# A nanobody against an aphid chromo shadow domain protein

A tyrosine, with its broad ring and hydrogen-bonding hydroxyl, stands on one strand of the site considered here, near a lysine and a phenylalanine. The target is a chromo shadow domain-containing protein from the aphid Macrosiphum euphorbiae, possibly just one domain of it. All structures and binding effects are predictions, drawn from assessing computer-built interfaces rather than from measurement.

Target sequence: MANIATPTTKSFYVFNGFEAGLKPRDIINLKNYNGQNYFLIKWWKTEDPTFVKTEVANARCPLLVCEFYQKHTVFKGATILSKGKRNLT

Starting nanobody: QVQLVQSGGGLVQAGGSLRLSCAASVRLFRIFTIGWYRQAPGKQRELVADIFLGDRINYADSGKGRFTISRDNAKNTVYLQMNRLKPEDTAVYYCHADFVSPDEPDAWGQGTQVTVSS

A model of the two together, with the target as the first chain:
């Protein structure tokens, strides 16, 4: 396990942690490159998240995928005063 | 907020060379993509070259074999070396960076004019 994850100092890589037996902890971002979507996945027992193609994550950790989309769904509530949050000291 | 400051560009005769620079106000180690786009008058902005996930380089066909993208992490700077320039390369060139973190919006440089005379 550790031998395949001898990362340099960077977290800028595509690495399918499922194939290395890693357990997904959380999905923290979604990015697109050349028509391919990637989830940024935090893994248990590692410090650096890695990008995984969305079709892999959809199959291997569908609950985390659903939780990601739920967190990032925008609702148009005109009376919600979240705009004052930047003043929360 | 990340700022990208471009330099280089200008007027050059066909067959000539130019080097564009793009200096970032933050360290370049948390970048999803960074690279160069261009836009000629009346045309859509198009990719020229980018660096994907730190080390995977992609070139658009229009500049392939003539353009080289590189980076200097110590200077937080990305370069586009353009050789054998053609009048068709005339455009405004923009540096663009997209970041790994959801808290960091993508950034565009201010643009620099490249004009290649025949």
């Amino acid at each position: 396990m550790a031998n395949i994850a001898t990362p340099t100092t960077k977290s800028f890589y595509v690495f399918n942690g499922f194939e290395a037996g890693l357990k997904p902890r959380d999905i923290i971002n979604l990015k697109n490159y050349n028509g391919q979507n990637y989830f940024l996945i935090k893994w248990w027992k590692t410090e650096d998240p890695t990008f995984v193609k969305t079709e892999v994550a959809n199959a291997r950790c569908p609950l985390l995928v659903c939780e990601f989309y739920q967190k990032h769904t925008v609702f148009k509530g005109a009376t919600i005063l979240s705009k004052g949050k930047r003043n929360l000291t | 907020q990340v700022q990208l400051v471009q330099s280089g560009g200008g007027l050059v005769q066909a067959g000539g060379s130019l080097r564009l620079s793009c200096a970032a106000s933050v360290r370049l180690f948390r970048i999803f993509t960074i690279g160069w786009y261009r836009q000629a008058p009346g045309k859509q902005r198009e990719l020229v070259a980018d660096i994907f996930l730190g080390d995977r380089i992609n070139y658009a066909d229009s500049g392939k074999g003539r353009f080289t993208i590189s980076r200097d992490n110590a200077k937080n700077t990305v370069y586009l070396q353009m050789n054998r320039l053609k009048p068709e390369d005339t455009a405004v060139y923009y540096c663009h960076a997209d970041f790994v973190s959801p808290d960091e919006p993508d950034a565009w440089g201010q643009g620099t004019q490249v004009t290649v005379s025949s």

Numbering runs sequentially along each chain, not by an antibody scheme. Substitutions are always in the binder, whose binding loops are CDR1, CDR2 and CDR3, and target residues are labelled as such. Each mutant is made from, and compared with, the baseline: the best design so far.

## 1. L28E and S101T

Leu28 in CDR1 has no lasting partner, and Ser101 in CDR3 only grazes target Asn29. Grafting L28E and S101T onto the starting design improves its predicted grip, and this mutant becomes the baseline.

Glu28 has no partner either, Thr101 grazes the same asparagine, and binder Leu53 loses packing against target Phe12. These contacts do not explain the gain.

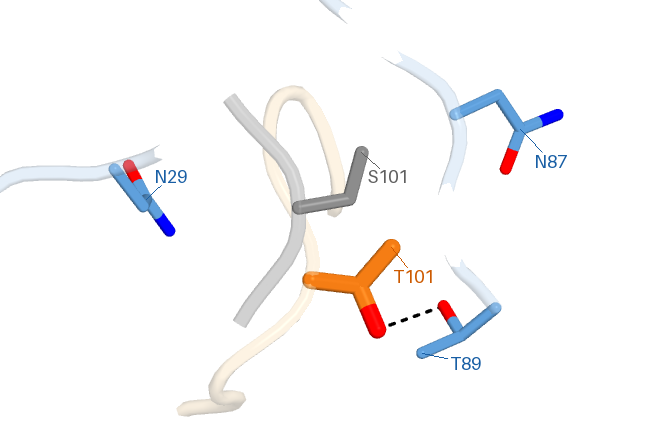
S101T near target Asn29, Asn87 and Thr89, with the old side chain gray, the new one orange and target residues blue. The close-ups each come from a single predicted structure, whose polar contacts are dashed; a bond that most other predictions lack is treated as absent in the text.

## 2. T33V

Binder Thr33 in CDR1 rests against the target's strand tyrosine, Tyr33. The T33V variant probably binds far less strongly, and the baseline stands.

The mutant cannot be placed reliably on the target. Valine is nearly the same shape as threonine but has a methyl in place of the hydroxyl, so polarity seems to matter here.

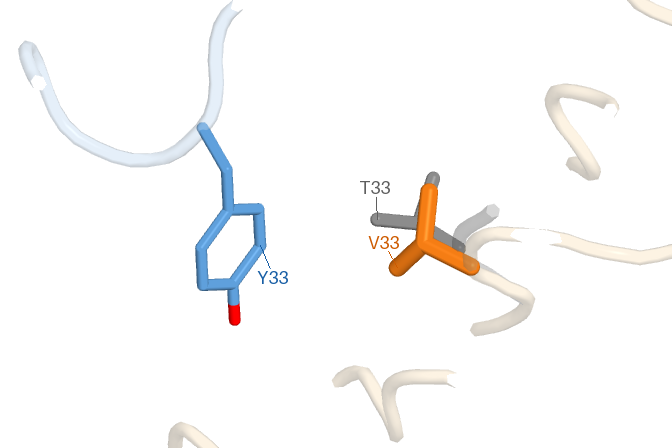
T33V laid onto the baseline pose, beside target Tyr33.

## 3. F29G

Phe29 in CDR1 lies against Lys10, in a target loop. The F29G form is predicted to grip the target more tightly and becomes the baseline.

Gly29 merely brushes target Lys10, Ser11 and Phe12. The ring is apparently dispensable, and glycine may let CDR1 settle more comfortably beside this loop.

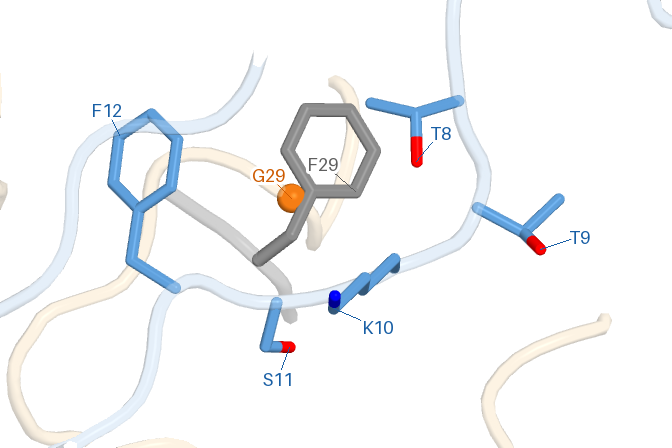
F29G beside target residues Thr8 to Phe12.

## 4. L53G and F99L

Leu53 in CDR2 nestles against target Phe12, Tyr13 and Phe51 in this baseline, while the backbone of Phe99 in CDR3 hydrogen-bonds to target Lys31. With L53G and F99L, the modelled binder holds the target much less firmly, and both are dropped.

Leu99 keeps the backbone bond, but Gly53 only skims the target loop. The pose moves, and binder Val100 leaves target Phe12. Lost hydrophobic packing at 53 is a plausible cause, though F99L may contribute.

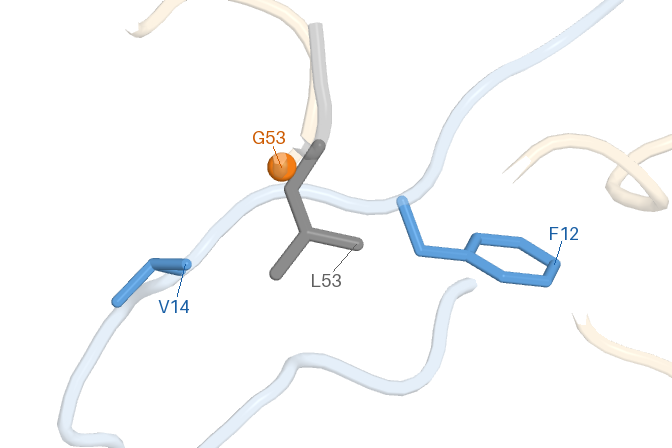
L53G near target Phe12 and Val14, with the old binder laid onto the new pose.

## 5. G29Q and L53G

Gly29 lightly touches target Lys10 to Phe12, and Leu53 sits among the target's aromatic rings. Grafting G29Q and L53G onto the baseline greatly loosens its predicted grip, so neither is kept.

In an altered pose, Gln29 grazes target Thr8 to Lys10, and binder Arg71 gains a hydrogen bond to target Ser11. That bond apparently cannot offset the changes, which again include lost packing at 53.

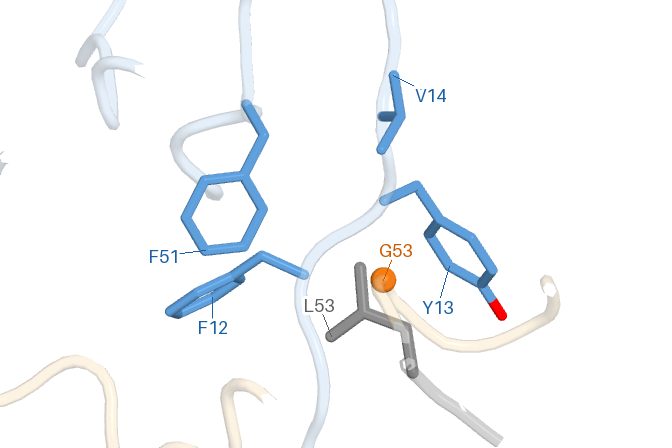
L53G beside target Phe12, Tyr13, Val14 and Phe51.

## 6. G29F and L53G

Here Gly29, at the edge of the target loop, reverts to phenylalanine, while Leu53 gives up the side chain that meets target Phe12, Tyr13 and Phe51. This variant probably binds far less strongly and is set aside.

The binder shifts, Phe29 finds no stable partner, and Gly53 just brushes target Tyr13 and Val14. L53G has now accompanied different substitutions with the same result, suggesting that this aromatic patch needs a side chain against it.

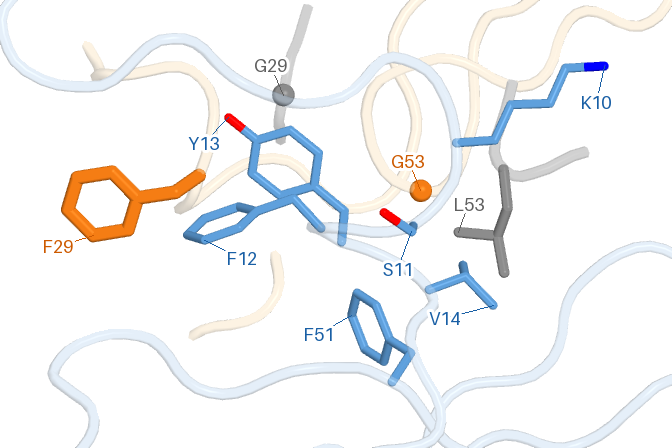
L53G and G29F with target Lys10 to Val14 and Phe51.

## 7. R30S and R56E

Neither Arg30 in CDR1 nor Arg56 in CDR2 makes a persistent contact. The R30S and R56E form is expected to grip more tightly and becomes the baseline.

The pose changes, but neither new residue engages the target directly. The target sequence is rich in lysine, so a less positive binder may meet less repulsion. The separate effects are unknown.

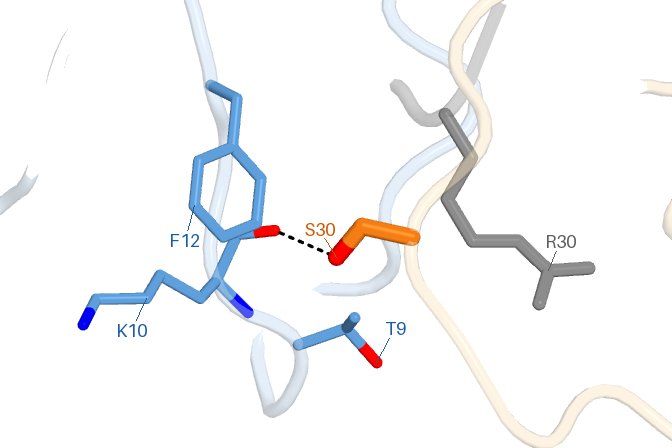
R30S near target Thr9, Lys10 and Phe12.

## 8. D55G

Asp55 in CDR2 has no regular partner on the target. With D55G, the binder is predicted to hold the target much less firmly, and aspartate stays.

Gly55 also lacks a partner and the pose moves, so direct contacts offer no explanation. Aspartate may help shape the CDR2 turn, or supply useful negative charge.

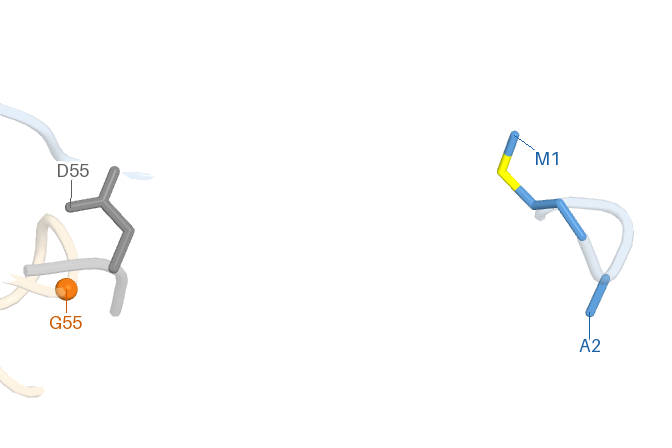
D55G with target Met1 and Ala2.

## 9. L53I and F99P

Leu53 contacts target Phe12, Tyr13 and Phe51, and Phe99 bonds through its backbone to target Lys31. Grafting L53I and F99P onto the baseline improves its computed grip, and both are carried forward.

In the adjusted pose, Ile53 packs against target Tyr13 and Phe51 and adds a backbone hydrogen bond to target Ser11. Pro99 preserves the bond to target Lys31. Binder Glu28 now hydrogen-bonds to target Tyr13, while Val100 loses target Phe12. Branched isoleucine and cyclic proline both restrict the backbone and may steady their loops, but neither can be credited alone.

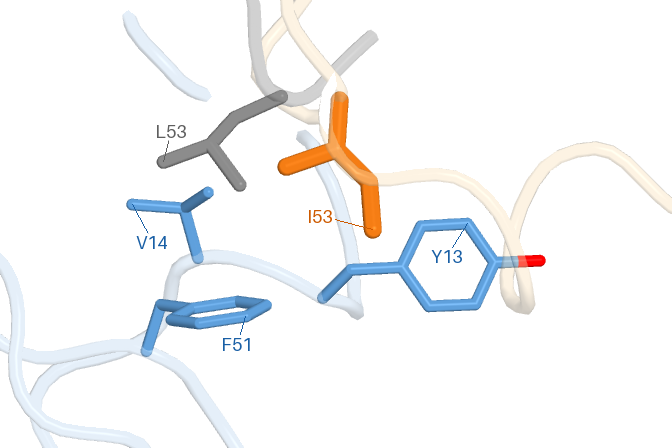
L53I by target Tyr13, Val14 and Phe51, with the old binder laid onto the new pose.

## 10. G29L and D98G

Gly29 now grazes target Tyr13, and Asp98 in CDR3 forms a salt bridge with target Lys31. The G29L and D98G variant probably binds far less strongly and is discarded.

No dependable pose emerges. Removing the lysine's charge partner is a likely cost, and leucine may also crowd the space that glycine leaves free.

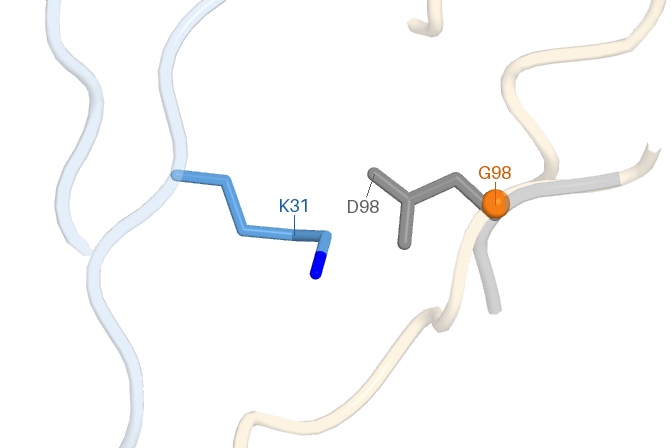
D98G laid onto the baseline pose, beside target Lys31.

## 11. D50E and D55E

Asp50 in CDR2 both hydrogen-bonds to and lies against target Tyr33, while Asp55 now brushes target Ser11. The D50E and D55E form is predicted to grip much less tightly, leaving the baseline in place.

The glutamates retain the same contacts and charge, so the loss has no evident source. Their extra length may cause strain at either position.

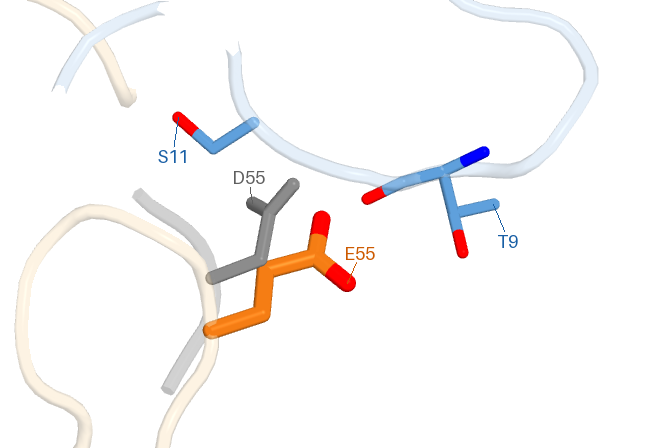
D55E near target Thr9 and Ser11.

## 12. I53L and I57P

Ile53 meets target Ser11, Tyr13 and Phe51, and Ile57 in CDR2 lightly touches target Tyr33. With I53L and I57P, the modelled binder holds the target far less firmly, and neither is adopted.

The pose moves, and Leu53 and binder Val100 regain target Phe12. The hydrogen bonds from position 53 to target Ser11 and from binder Glu28 to target Tyr13 disappear, and Pro57 has no steady partner. Leucine served in earlier baselines, so proline distorting the end of CDR2 may explain part of the loss.

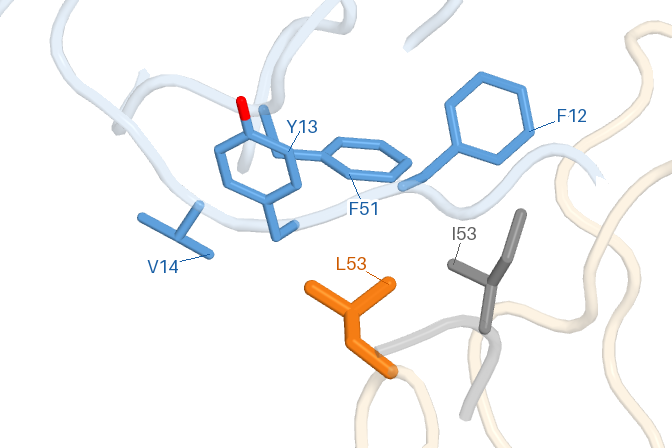
I53L among target Phe12, Tyr13, Val14 and Phe51.

## 13. F32D and N58T

Phe32 in CDR1 packs against target Lys31, Asn32, Tyr33 and Phe51, and the backbone of Asn58 in CDR2 hydrogen-bonds to target Tyr33. Grafting F32D and N58T onto the baseline sharply loosens its predicted grip, so both are dropped.

The complex has no well-defined arrangement. Aspartate is small and costly to bury, probably a poor replacement for a central ring, though N58T may share the blame.

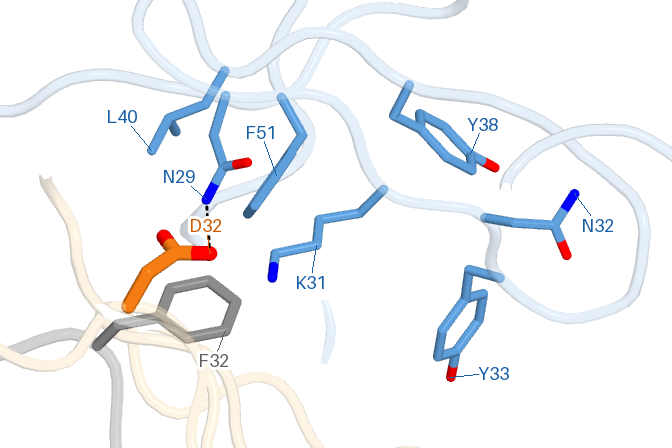
F32D facing target Lys31, Asn32, Tyr33, Phe51 and their neighbours.

## 14. F32D and V100H

Phe32 spans the middle of the site, while Val100 in CDR3 rests on target Phe51 and makes a backbone hydrogen bond to target Asn29. The F32D and V100H variant probably binds much less strongly and is not kept.

Again the placement is uncertain. The repeat casts suspicion on F32D, although a larger, polar histidine may also fit poorly against target Phe51.

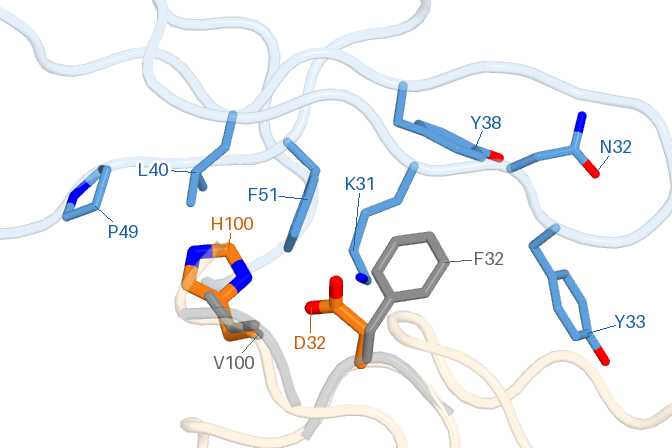
F32D and V100H laid onto the baseline pose, near target Lys31, Tyr33, Leu40 and Phe51.

## 15. I53F and V100I

Ile53 and Val100 both lean on target Phe51, with Ile53 also touching target Ser11 and Tyr13. The I53F and V100I form is expected to grip far less tightly, and the baseline stands.

Ile100 keeps its contacts and reaches target Leu40. Phe53 packs against target Thr50 and Phe51, abandoning Ser11 and Tyr13. As the pose shifts, binder Glu28 loses its bond to target Tyr13 and binder Phe52 leaves target Val14. The added bulk seems to push the binder off the target loop.

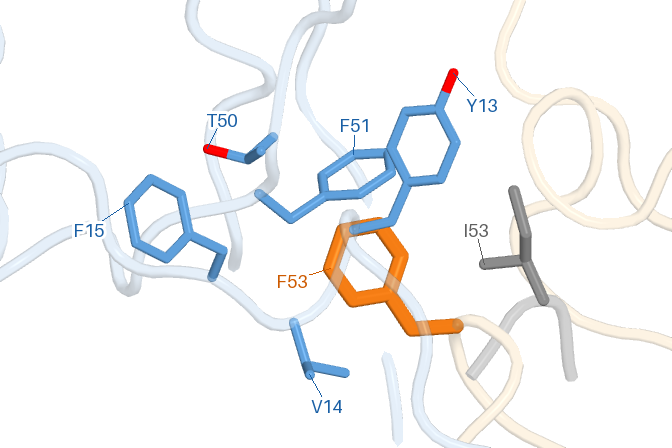
I53F with target Tyr13, Val14, Phe15, Thr50 and Phe51.

## 16. P99Y and P102H

In CDR3, Pro99 makes the backbone bond to target Lys31, and Pro102 lies against target Asn29. With P99Y and P102H, the binder is predicted to hold the target much less firmly, so the prolines stay.

Tyr99 keeps the backbone bond and His102 hydrogen-bonds to target Asn29, in a changed pose. Losing both prolines may leave the loop too flexible for that new bond to compensate.

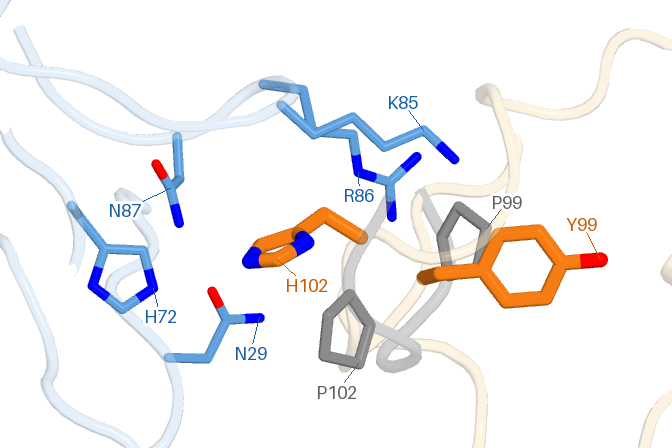
P102H and P99Y near target Asn29, His72 and Lys85 to Asn87, with the old binder laid onto the new pose.

## 17. F52L and I53R

Phe52 in CDR2 packs against target Val14, Tyr33 and Tyr38, and neighbouring Ile53 against target Tyr13 and Phe51. Grafting F52L and I53R onto the baseline greatly loosens its computed grip, and both are discarded.

The mutant settles into no trustworthy pose. Leucine offers the tyrosines less flat surface, and arginine puts a charge into a hydrophobic patch, so either could be responsible.

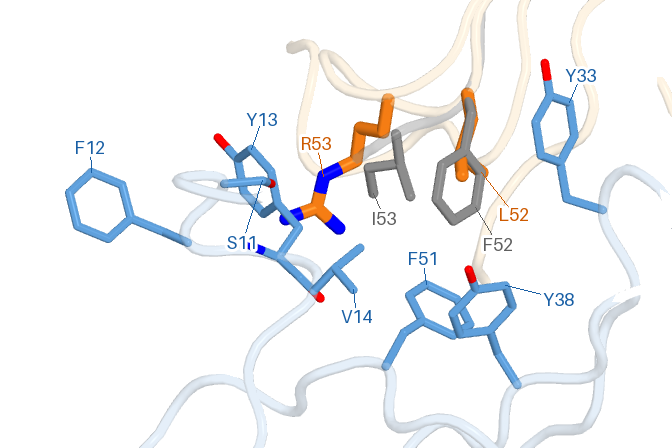
I53R and F52L laid onto the baseline pose, by target Tyr13, Val14, Tyr33, Tyr38 and Phe51.

## 18. D50S and T101S

Asp50 hydrogen-bonds to target Tyr33, and Thr101 skims target Asn29. The D50S and T101S variant probably binds far less strongly and is set aside.

Ser50 hardly reaches the tyrosine, while Ser101 makes the same faint contact as before. Binder Asp98 gains packing against target Lys31, but Glu28 loses its bond to target Tyr13. The missing hydrogen bond at 50 is the likeliest cause.

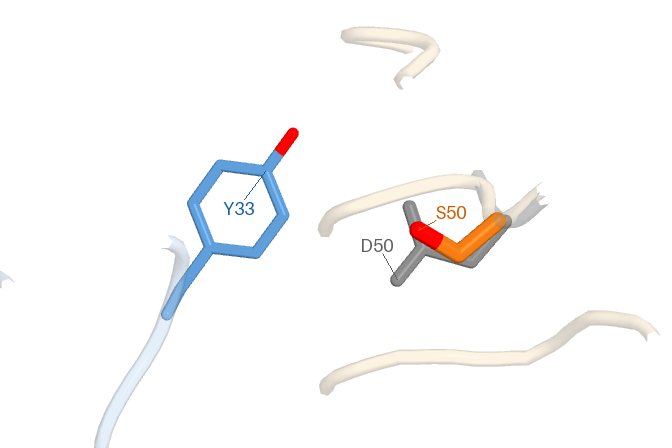
D50S beside target Tyr33, with the old binder laid onto the new pose.

## 19. G29F and D50L

Gly29 sits just within reach of target Tyr13, and Asp50 bonds to target Tyr33. The G29F and D50L form is predicted to grip much less tightly, and neither substitution is kept.

No reliable complex is obtained. Leucine's side chain cannot hydrogen-bond to the tyrosine, and phenylalanine at 29 has already fared worse than glycine, so both probably contribute.

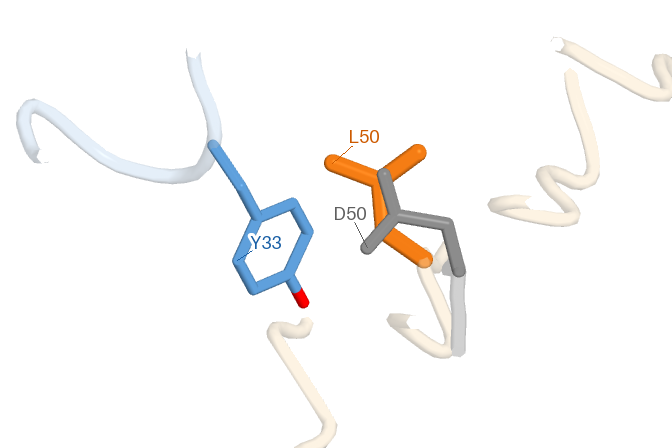
D50L laid onto the baseline pose, beside target Tyr33.

## The resulting design

The best design overall is mutant 9, which carries L28E, F29G, R30S, L53I, R56E, F99P and S101T. It is predicted to bind far more strongly than the starting nanobody, and its interface is modelled with confidence.

Final sequence: QVQLVQSGGGLVQAGGSLRLSCAASVREGSIFTIGWYRQAPGKQRELVADIFIGDEINYADSGKGRFTISRDNAKNTVYLQMNRLKPEDTAVYYCHADPVTPDEPDAWGQGTQVTVSS

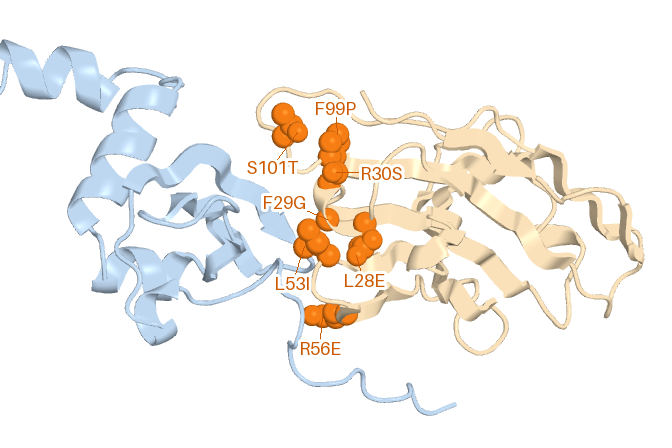
The whole final complex, with the target pale blue, the binder pale orange and side chains that differ from the start as orange spheres.

## What this target wants

The predictions favor a binder that surrounds target Tyr33, with aromatic rings at binder positions 32 and 52, threonine at 33, aspartate at 50 and a backbone hydrogen bond from 58. For target Tyr13 and Phe51, they favor a medium aliphatic residue at 53, with isoleucine in the best design, supported by Glu28 at the tyrosine and Val100 at the phenylalanine. Along the strand bearing target Asn29 and Lys31, they favor a salt bridge from Asp98, backbone bonds from 99 and 100, and prolines at 99 and 102.

At the binder's margins, glycine at 29, aspartate at 55 and less positive charge at 30 and 56 are favored. The predictions argue against bulk at 29, charge at 32, a longer, shorter or nonpolar residue at 50, and glycine, phenylalanine or arginine at 53. These inferences rest mostly on paired substitutions. Only the preferences for Gly29 over phenylalanine, Thr33 over valine and Asp55 over glycine come from single changes.